Designing a minibinder against acetyl-CoA decarbonylase/synthase subunit gamma

This site on the gamma subunit of the bacterial acetyl-CoA decarbonylase/synthase complex posed a mixed chemical problem. An extended strand near the N-terminus offered backbone groups for hydrogen bonding, while the neighbouring helix and loop presented hydrophobic side chains bordered by charges. A 66-residue minibinder had to meet these surfaces with one small fold. All structures and binding outcomes here were computed, not measured.

Target sequence: MLERLNIYTDPQRPMTVTQGIYEIGSPDENSPVLITTNFSLTYFIVSGEIEGSRIPSWLLIMDTEGLSVMTAWAAGKFSGDAVGMFVKKCGIEDKVKHKKIIIPGYAASISGDMEEELPGWEILIGPRDASLIPKFLKEMVK

Starting binder: DDDDDDYVEVFFFLRDEDGRRYMIVFFFNYGGDEEEAREFIRRAMNVGRRFAEHHRLTRRVRIVIR

Here is the predicted structure of the unmutated complex.
């Protein structure tokens, strides 16, 4: 739904949400797992799209000092080893019976390093545009 | 230039307790489909409200439809 988004915030005062695992809807051990950064606007956009899909999901929020996905990736803060390390430490493996994780499309290039950091995990490349998350999730759970 | 000229912008002008000002602009080319424009506005309003409430920001909203 959101085709373009221009965000004007103070980069020296990042707007964040707490790092962690968020339950969107009532996810269970078979529900999708997605990850994004702790920029709060990103969190509200992504969580809202997941809510609108009606597909309960686990949303992992990694601390990138409040940087959006594209900025964090370009700055090296959303790297395969960092994301992989967070996935191992955050506790998601205790909540799901699968090892599939959806990463943002802008960060597709980190998937190889993530696979090395997370043996046995399947790294799914999500859409670049958050508005396409509902379609992606619906196709995935068919 | 028919579908490419049909767009909606939702502006959030935000202020924190220290007087710092922030702006969020949501933009969507709705291609003349007024129902999609209304749905986009609804979603943008929800995102902006939740963001503002989370950060304890006061908000003014401006919507532009062309």
């Amino acid at each position: 739904m959101l085709e373009r988004l221009n965000i004007y915030t103070d980069p020296q005062r990042p707007m964040t949400v707490t790092q962690g695992i968020y339950e969107i809807g009532s996810p269970d051990e078979n529900s999708p797992v997605l990850i994004t950064t702790n920029f709060s606007l990103t969190y509200f956009i992504v969580s809202g799209e997941i809510e609108g899909s009606r597909i309960p999901s686990w949303l992992l929020i990694m601390d990138t000092e409040g940087l959006s996905v594209m900025t964090a990736w370009a700055a090296g803060k959303f790297s395969g080893d960092a994301v992989g390390m967070f996935v191992k430490k955050c506790g998601i493996e205790d909540k799901v019976k699968h090892k599939k994780i959806i990463i943002p499309g802008y960060a597709a290039s980190i998937s190889g390093d993530m696979e090395e950091e997370l043996p046995g995990w399947e790294i799914l490349i999500g859409p670049r545009d958050a508005s396409l998350i509902p379609k992606f999730l619906k196709e995935m759970v068919k | 230039d028919d579908d490419d000229d049909d767009y909606v912008e939702v502006f959030f002008f935000l202020r924190d307790e220290d007087g710092r000002r922030y702006m969020i602009v949501f933009f969507f080319n709705y291609g003349g489909d007024e129902e999609e424009a209304r749905e986009f506005i609804r979603r943008a309003m929800n995102v902006g409200r939740r963001f503002a409430e989370h950060h304890r920001l006061t908000r003014r909203v401006r919507i532009v439809i062309r």

In the starting model, the binder's second strand paired with the target, its Met23, Val25 and Phe27 making backbone hydrogen bonds to target Tyr8, Asn6 and Arg4, respectively. The binder's first helix lay across target Met15, Leu41, Phe44 and Ile45. In each round a script made one or more replacements in the best design so far, called the baseline. All replacements were in the binder.

Round 1 was a quick pass on Arg21 to Glu, which seemed to help predicted binding. Neither side chain at this second-strand position kept a steady contact with the target, so the contacts did not explain the benefit of reversing the charge. Glu21 entered the baseline.

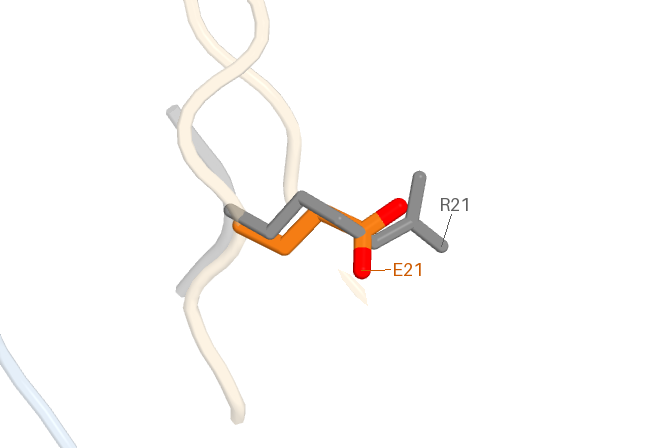
Arg21 to Glu, with the old side chain gray and the new one orange; target residues are blue in close-ups, but none is near enough to draw here. The close-ups each come from a single predicted structure, whose polar contacts are dashed; the discussion ignores those that don't recur across predictions.

In round 2, the binder bearing Asp16 to Met, Phe40 to Trp and Val47 to Ile was predicted to stick far worse than the baseline. On the first strand, neutral Met16 could not keep the aspartate's salt bridge with target Arg13. In the helix, Trp40 still lay against target Met1 but lost target Leu2, while Ile47 met target Phe44 and Ile45 as valine had. The lost charge pair and the bulkier ring were both plausible costs, and the set was dropped.

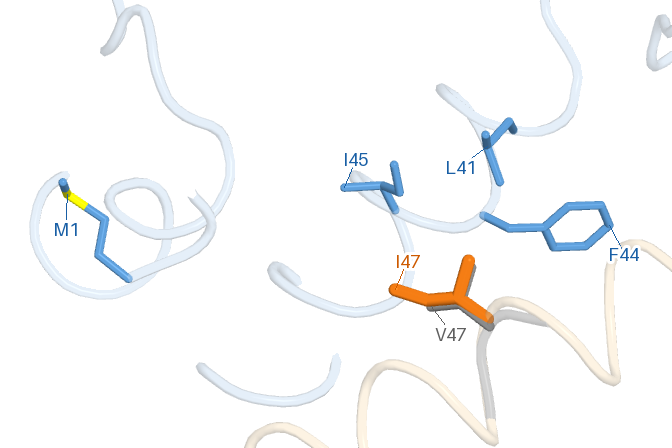
Val47 to Ile, with target Met1, Leu41, Phe44 and Ile45.

Round 3 put Phe28 to Lys, Arg50 to Tyr and His54 to Gln in the binder: a far poorer binder than the baseline, by prediction. Strand residue Phe28 had only grazed the target, but helix residues Arg50 and His54 had both rested on target Phe44. Arg50 had also formed a salt bridge with target Glu51, which tyrosine cannot do, and His54 had touched target Val17 and hydrogen-bonded to the backbone of target Thr16. The variant could not be placed reliably, leaving its contacts unknown, and it was discarded.

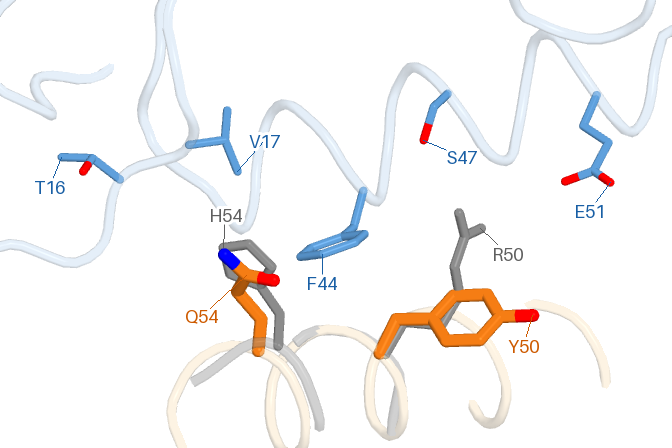
His54 to Gln and Arg50 to Tyr, with target Thr16, Val17, Phe44, Ser47 and Glu51.

For round 4, Phe40 to Met with Phe51 to His, the computed binding outlook was negative. Helix residue Phe51 had nestled among target Met15, Ser40, Leu41 and Phe44. His51 kept the hydrophobic neighbours and hydrogen-bonded to the serine, while Met40 left target Met1 and Leu2 for target Arg4. The binder shifted, gaining backbone bonds along its strand but losing the bond from His54 to target Thr16. A polar ring may have suited the greasy patch less well, though neither replacement was tested alone. The baseline stood.

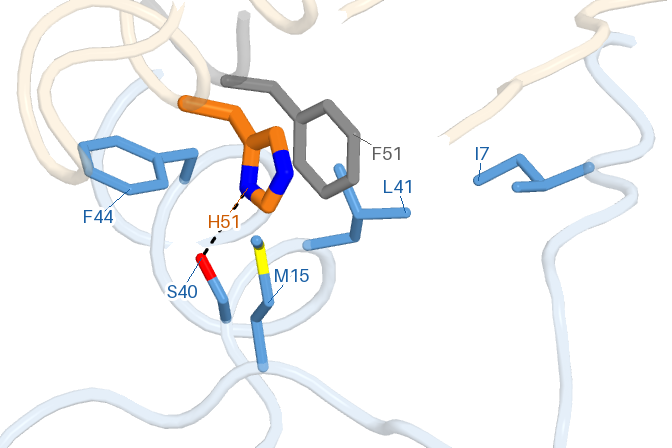
Phe51 to His, with target Ile7, Met15, Ser40, Leu41 and Phe44.

In round 5, Val25 to His and Phe28 to Ala together boosted predicted binding. On the second strand, His25 kept the backbone bond to target Asn6, and Ala28 only brushed target Met1 and Glu3, as phenylalanine had. Binder His55 lost its packing against target Ser40. These contacts gave no clear reason for the gain, although they suggested that the large ring at position 28 was dispensable. Both replacements were carried forward.

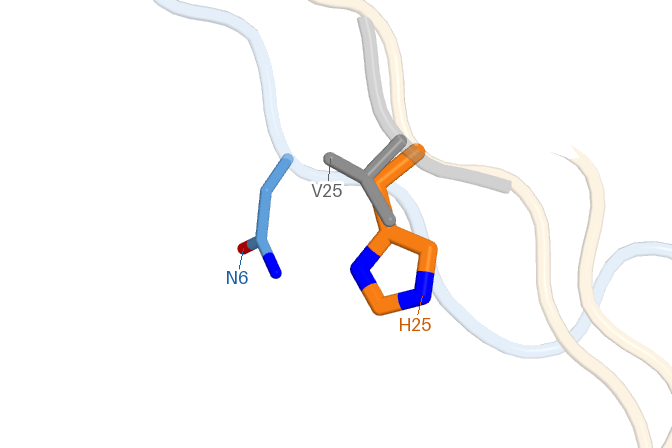
Val25 to His, with target Asn6.

Round 6, a quick pass on Glu21 to Asn, seemed neutral for predicted binding. Glu21 had lain at the edge of contact with target Tyr8, and Asn21 had no steady partner. A negative charge was apparently not required here, so the earlier gain may have come from removing arginine. The baseline kept Glu21.

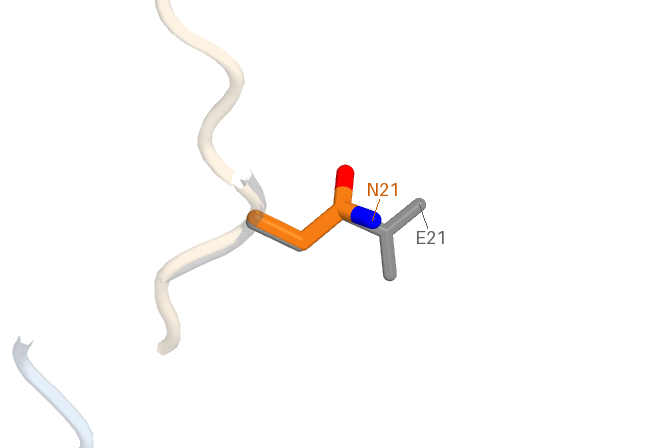
Glu21 to Asn, with no target residue near enough to draw.

In round 7, the binder bearing Phe51 to Ile was expected to stick far worse than the baseline. Ile51 still reached target Leu41 and Phe44 but no longer target Met15 or Ser40, although binder His55 regained its contact with that serine. This single replacement suggested that hydrophobicity alone was insufficient, since a short, branched side chain could not span the patch as the flat ring had. Phe51 stayed.

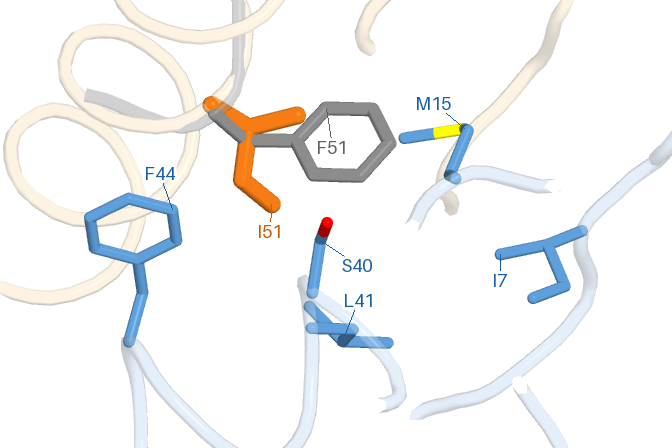
Phe51 to Ile, with target Ile7, Met15, Ser40, Leu41 and Phe44.

Round 8 combined Ala28 to Arg, Val47 to Ala and Phe51 to Val, giving what was modelled as a far poorer binder. In the helix, Ala47 retained only target Ile45 and Val51 only target Leu41, so both let go of target Phe44. Binder Tyr22 also lost target Met15, and binder His54 lost its bond to target Thr16. New contacts, including a salt bridge from Arg28 to target Asp129, apparently could not make up for the thinner hydrophobic packing. Nothing was kept.

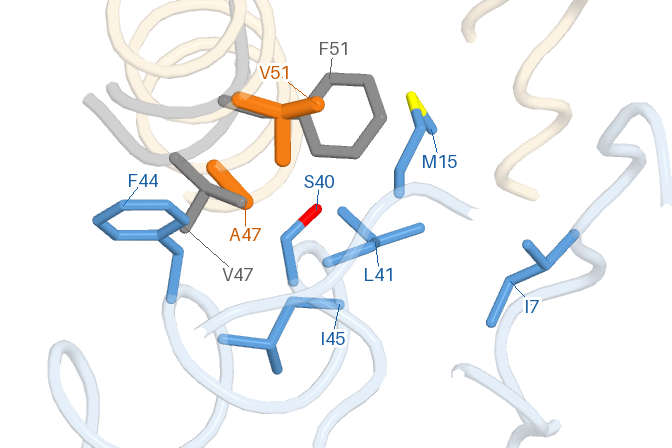
Phe51 to Val and Val47 to Ala, with target Met15, Leu41, Phe44 and Ile45 among the residues drawn.

For round 9, Met23 to Gln, Phe40 to Ala and Val47 to Ile, the predicted outlook was negative. The backbone of Gln23 bonded to target Asn6 instead of target Tyr8, and binder Phe27 no longer leaned on target Arg4. Ala40 lacked the ring that had covered target Met1, while Ile47 kept valine's partners. Either the disturbed strand or the missing ring could have been responsible, and the baseline was unchanged.

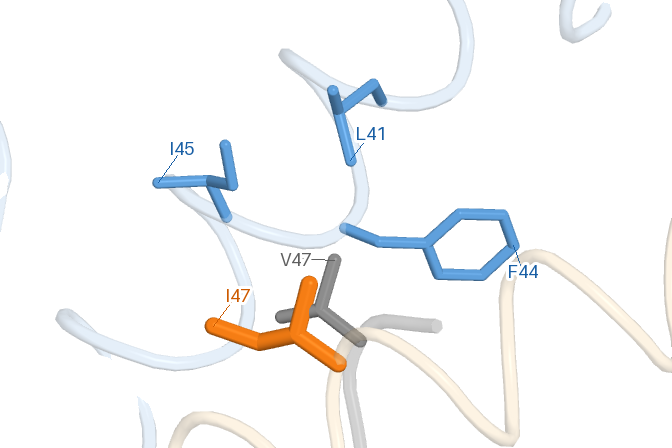
Val47 to Ile, with target Leu41, Phe44 and Ile45.

In round 10, Ile24 to Val, Phe27 to Leu and Phe51 to Tyr reduced predicted binding. On the strand, the shorter Val24 held target Leu41 but lost target Ile7, and Leu27 added a backbone bond to target Glu3. Tyr51 kept all of phenylalanine's partners. Despite some gains elsewhere, binder Phe40 lost target Met1 and binder His54 lost its bond to target Thr16. The added hydroxyl may have nudged the helix, but its effect was not isolated. The set was dropped.

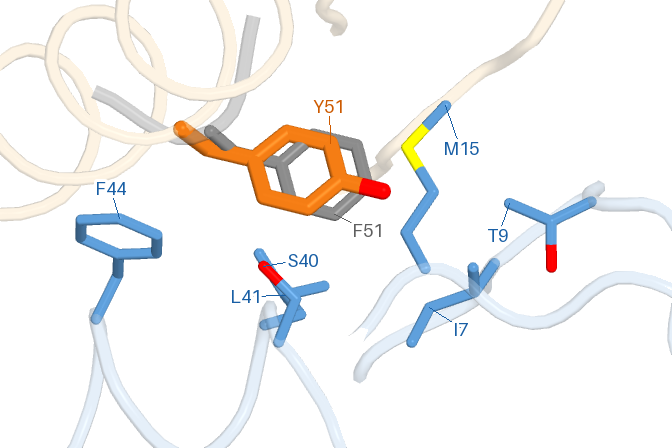
Phe51 to Tyr, with target Ile7, Thr9, Met15, Ser40, Leu41 and Phe44.

Round 11 took a quick pass on Glu34 to Tyr, which seemed to leave computed binding unchanged. This helix position had no lasting contact with the target in either form, which probably explained why it tolerated an aromatic ring in place of a charge. Glu34 was retained.

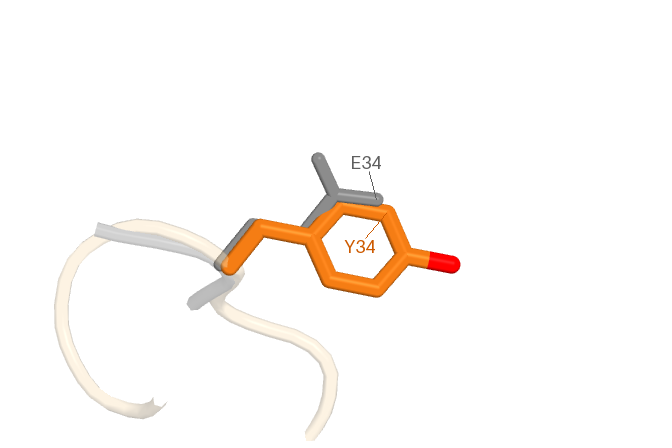
Glu34 to Tyr, with no target residue close enough to show.

In round 12, the binder bearing Asp18 to Glu and Val64 to Ile was predicted to stick about as well as the baseline. The longer Glu18 reached from its loop to form a salt bridge with target Arg13, while position 64 on the third strand stayed out of the interface. Exposed charge pairs often yield little because water competes for both partners, which may have applied here. Neither replacement was kept.

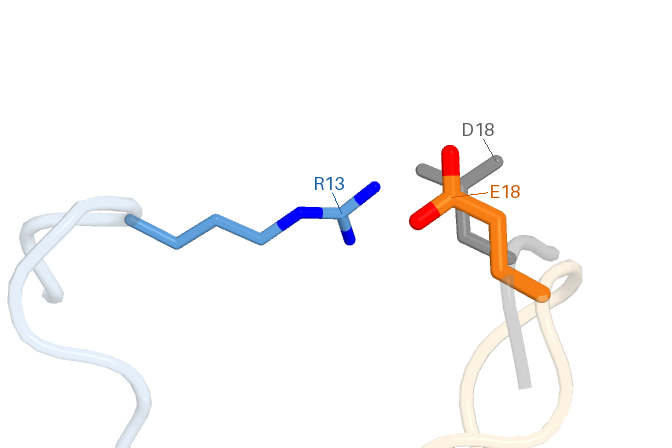
Asp18 to Glu, with target Arg13.

Round 13 put His54 to Tyr in the binder: likely on par with the baseline in computed binding. Tyr54 lay against target Val17 and Phe44 as histidine had, but lacked the hydrogen bond to the backbone of target Thr16. Either that bond contributed little or the larger ring compensated for it. His54 remained.

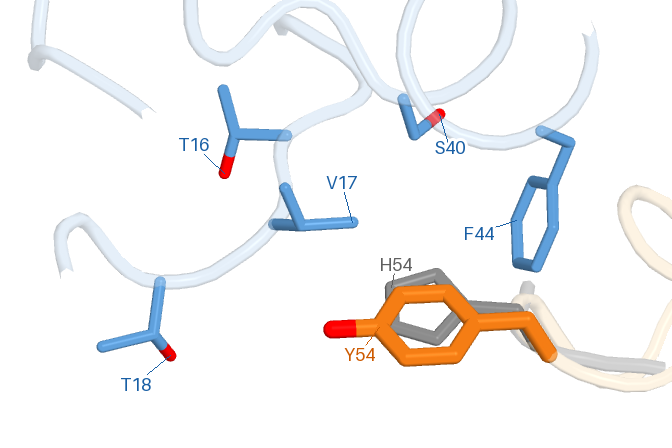
His54 to Tyr, with target Thr16, Val17, Thr18, Ser40 and Phe44.

For round 14, His25 to Tyr, Glu36 to Leu and Phe40 to Tyr, the modelled binding outlook was negative. Tyr25 lost the backbone bond to target Asn6, and the side chain of binder Phe27 came away from target Arg4. In the helix, Leu36 lost a marginal contact with target Met1, and Tyr40 only skimmed that residue. Binder Asp16 gained a salt bridge with target Arg13, but the looser hold on the target's N-terminal segment probably outweighed it. The baseline stood.

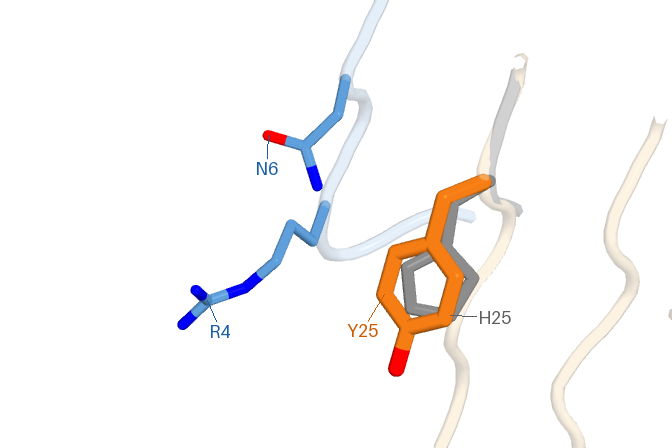
His25 to Tyr, with target Arg4 and Asn6.

In round 15, Phe51 to Lys sharply reduced predicted binding. No dependable bound arrangement emerged, so the lysine's contacts could not be read. The likely difficulty was that it removed the ring and brought a charge among target Met15, Leu41 and Phe44, where shedding water would be costly. It was not kept.

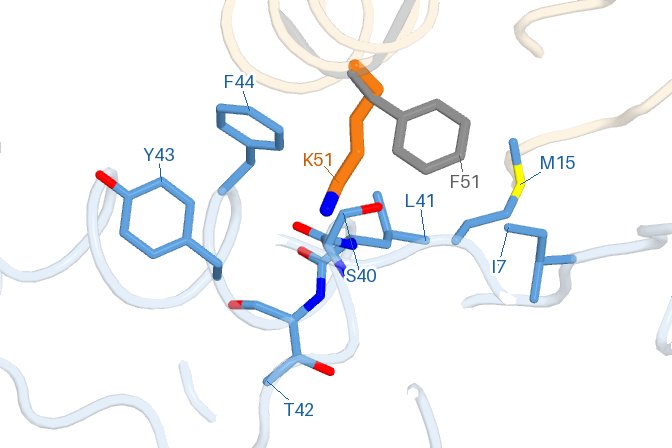
Phe51 to Lys, laid onto the earlier design's pose, with target Met15, Ser40, Leu41 and Phe44 among the residues drawn.

Round 16, a pass on Phe27 to Arg, Glu39 to Asp and Leu57 to Phe, seemed to help predicted binding. The backbone of Arg27 bonded to target Leu2 rather than target Arg4, indicating a changed strand register. In the loop after the helix, Phe57 settled against target Met15, which leucine had hardly reached. Helix position 39 had no steady contact before or after. The new pairing and the added ring were both plausible contributors, but could not be separated. All three replacements entered the baseline.

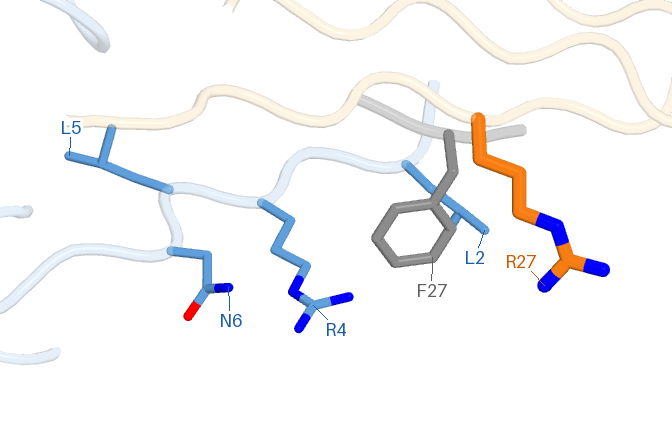
Phe27 to Arg, with target Leu2, Arg4, Leu5 and Asn6.

In round 17, the binder bearing Phe51 to Thr was expected to stick worse than the baseline. Small, polar Thr51 made only glancing contact with target Met15, Ser40, Leu41 and Phe44, presumably leaving the patch underfilled. Binder Tyr22 moved from target Met15 to target Thr9, and binder Met23 and His25 returned to their earlier backbone partners, target Tyr8 and Asn6. Phe51 was retained.

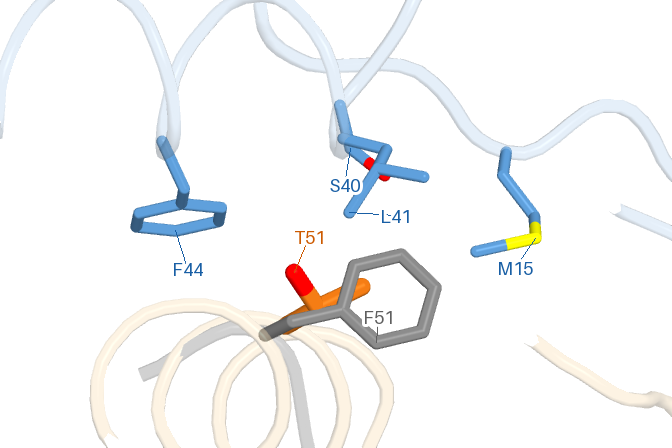
Phe51 to Thr, with target Met15, Ser40, Leu41 and Phe44.

Round 18 put Ile24 to Ser in the binder, making it likely a poorer binder by prediction. Ile24 had reached from the strand to target Leu41, whereas Ser24 only grazed target Leu5 and Leu41. Binder Met23 also lost its packing against target Asn6. The strand thus appeared to need a hydrophobic side chain here in addition to its backbone bonds, and Ile24 stayed.

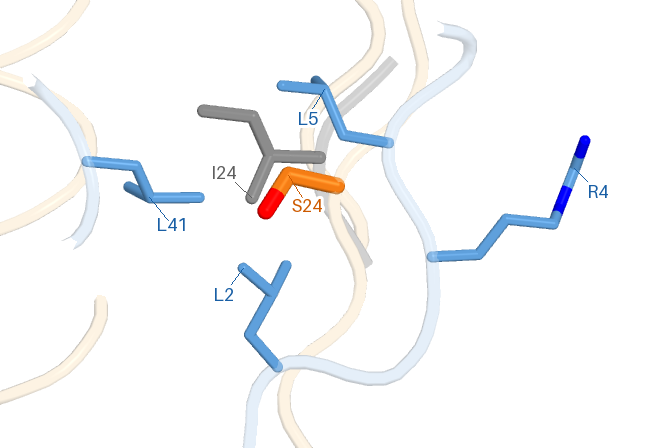
Ile24 to Ser, with target Leu2, Arg4, Leu5 and Leu41.

For round 19, Ala37 to Met, the predicted binding outlook was neutral. Neither residue at this helix position engaged the target steadily, so the longer side chain apparently had nothing to add. It was not carried forward.

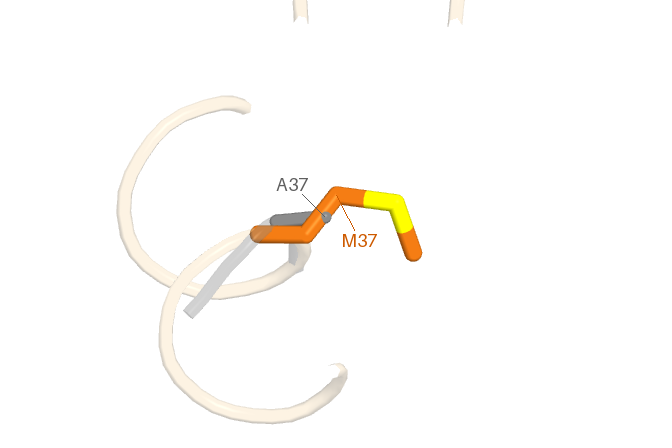
Ala37 to Met, with no target residue within drawing distance.

The best design overall came from round 16 and was predicted to bind far better than the start, with a confidently modelled interface. It carried Arg21 to Glu, Val25 to His, Phe27 to Arg, Phe28 to Ala, Glu39 to Asp and Leu57 to Phe.

Final binder: DDDDDDYVEVFFFLRDEDGREYMIHFRANYGGDEEEARDFIRRAMNVGRRFAEHHRFTRRVRIVIR

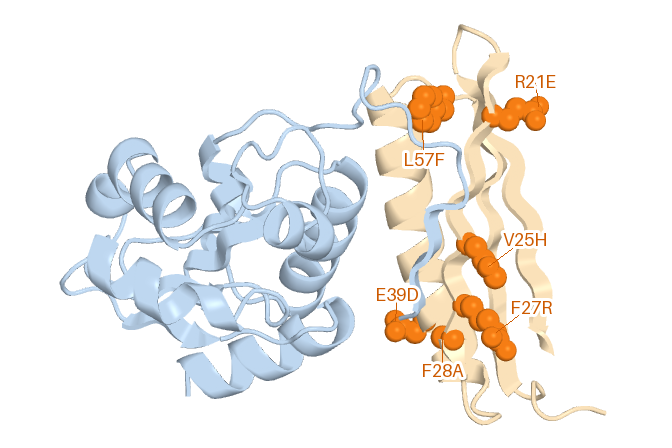
The whole final complex, with the target pale blue, the binder pale orange and the side chains that differ from the start as orange spheres.

The predictions most clearly favored phenylalanine at binder position 51, spanning target Met15, Ser40, Leu41 and Phe44, and a hydrophobic side chain such as isoleucine at binder position 24, against target Leu41. Around these, the best design placed Val47 on target Phe44 and Ile45, and Tyr22, His55 and Phe57 around target Met15. Either histidine or tyrosine served at binder position 54. Binder Phe40 covered target Met1, and every variant replacing it fared worse, though always alongside other replacements.

The favored design also paired its second strand with the target's, through backbone bonds from binder positions 23, 25 and 27 to target Asn6, Arg4 and Leu2. At the rim, binder Arg43 and Arg50 faced target Glu49 and Glu51, and binder Asp18 faced target Arg13, although the worth of each salt bridge was not isolated. The predictions argued against smaller, branched or charged residues at binder position 51, against a small polar residue at position 24, and against counting on an extra salt bridge to repay lost hydrophobic packing.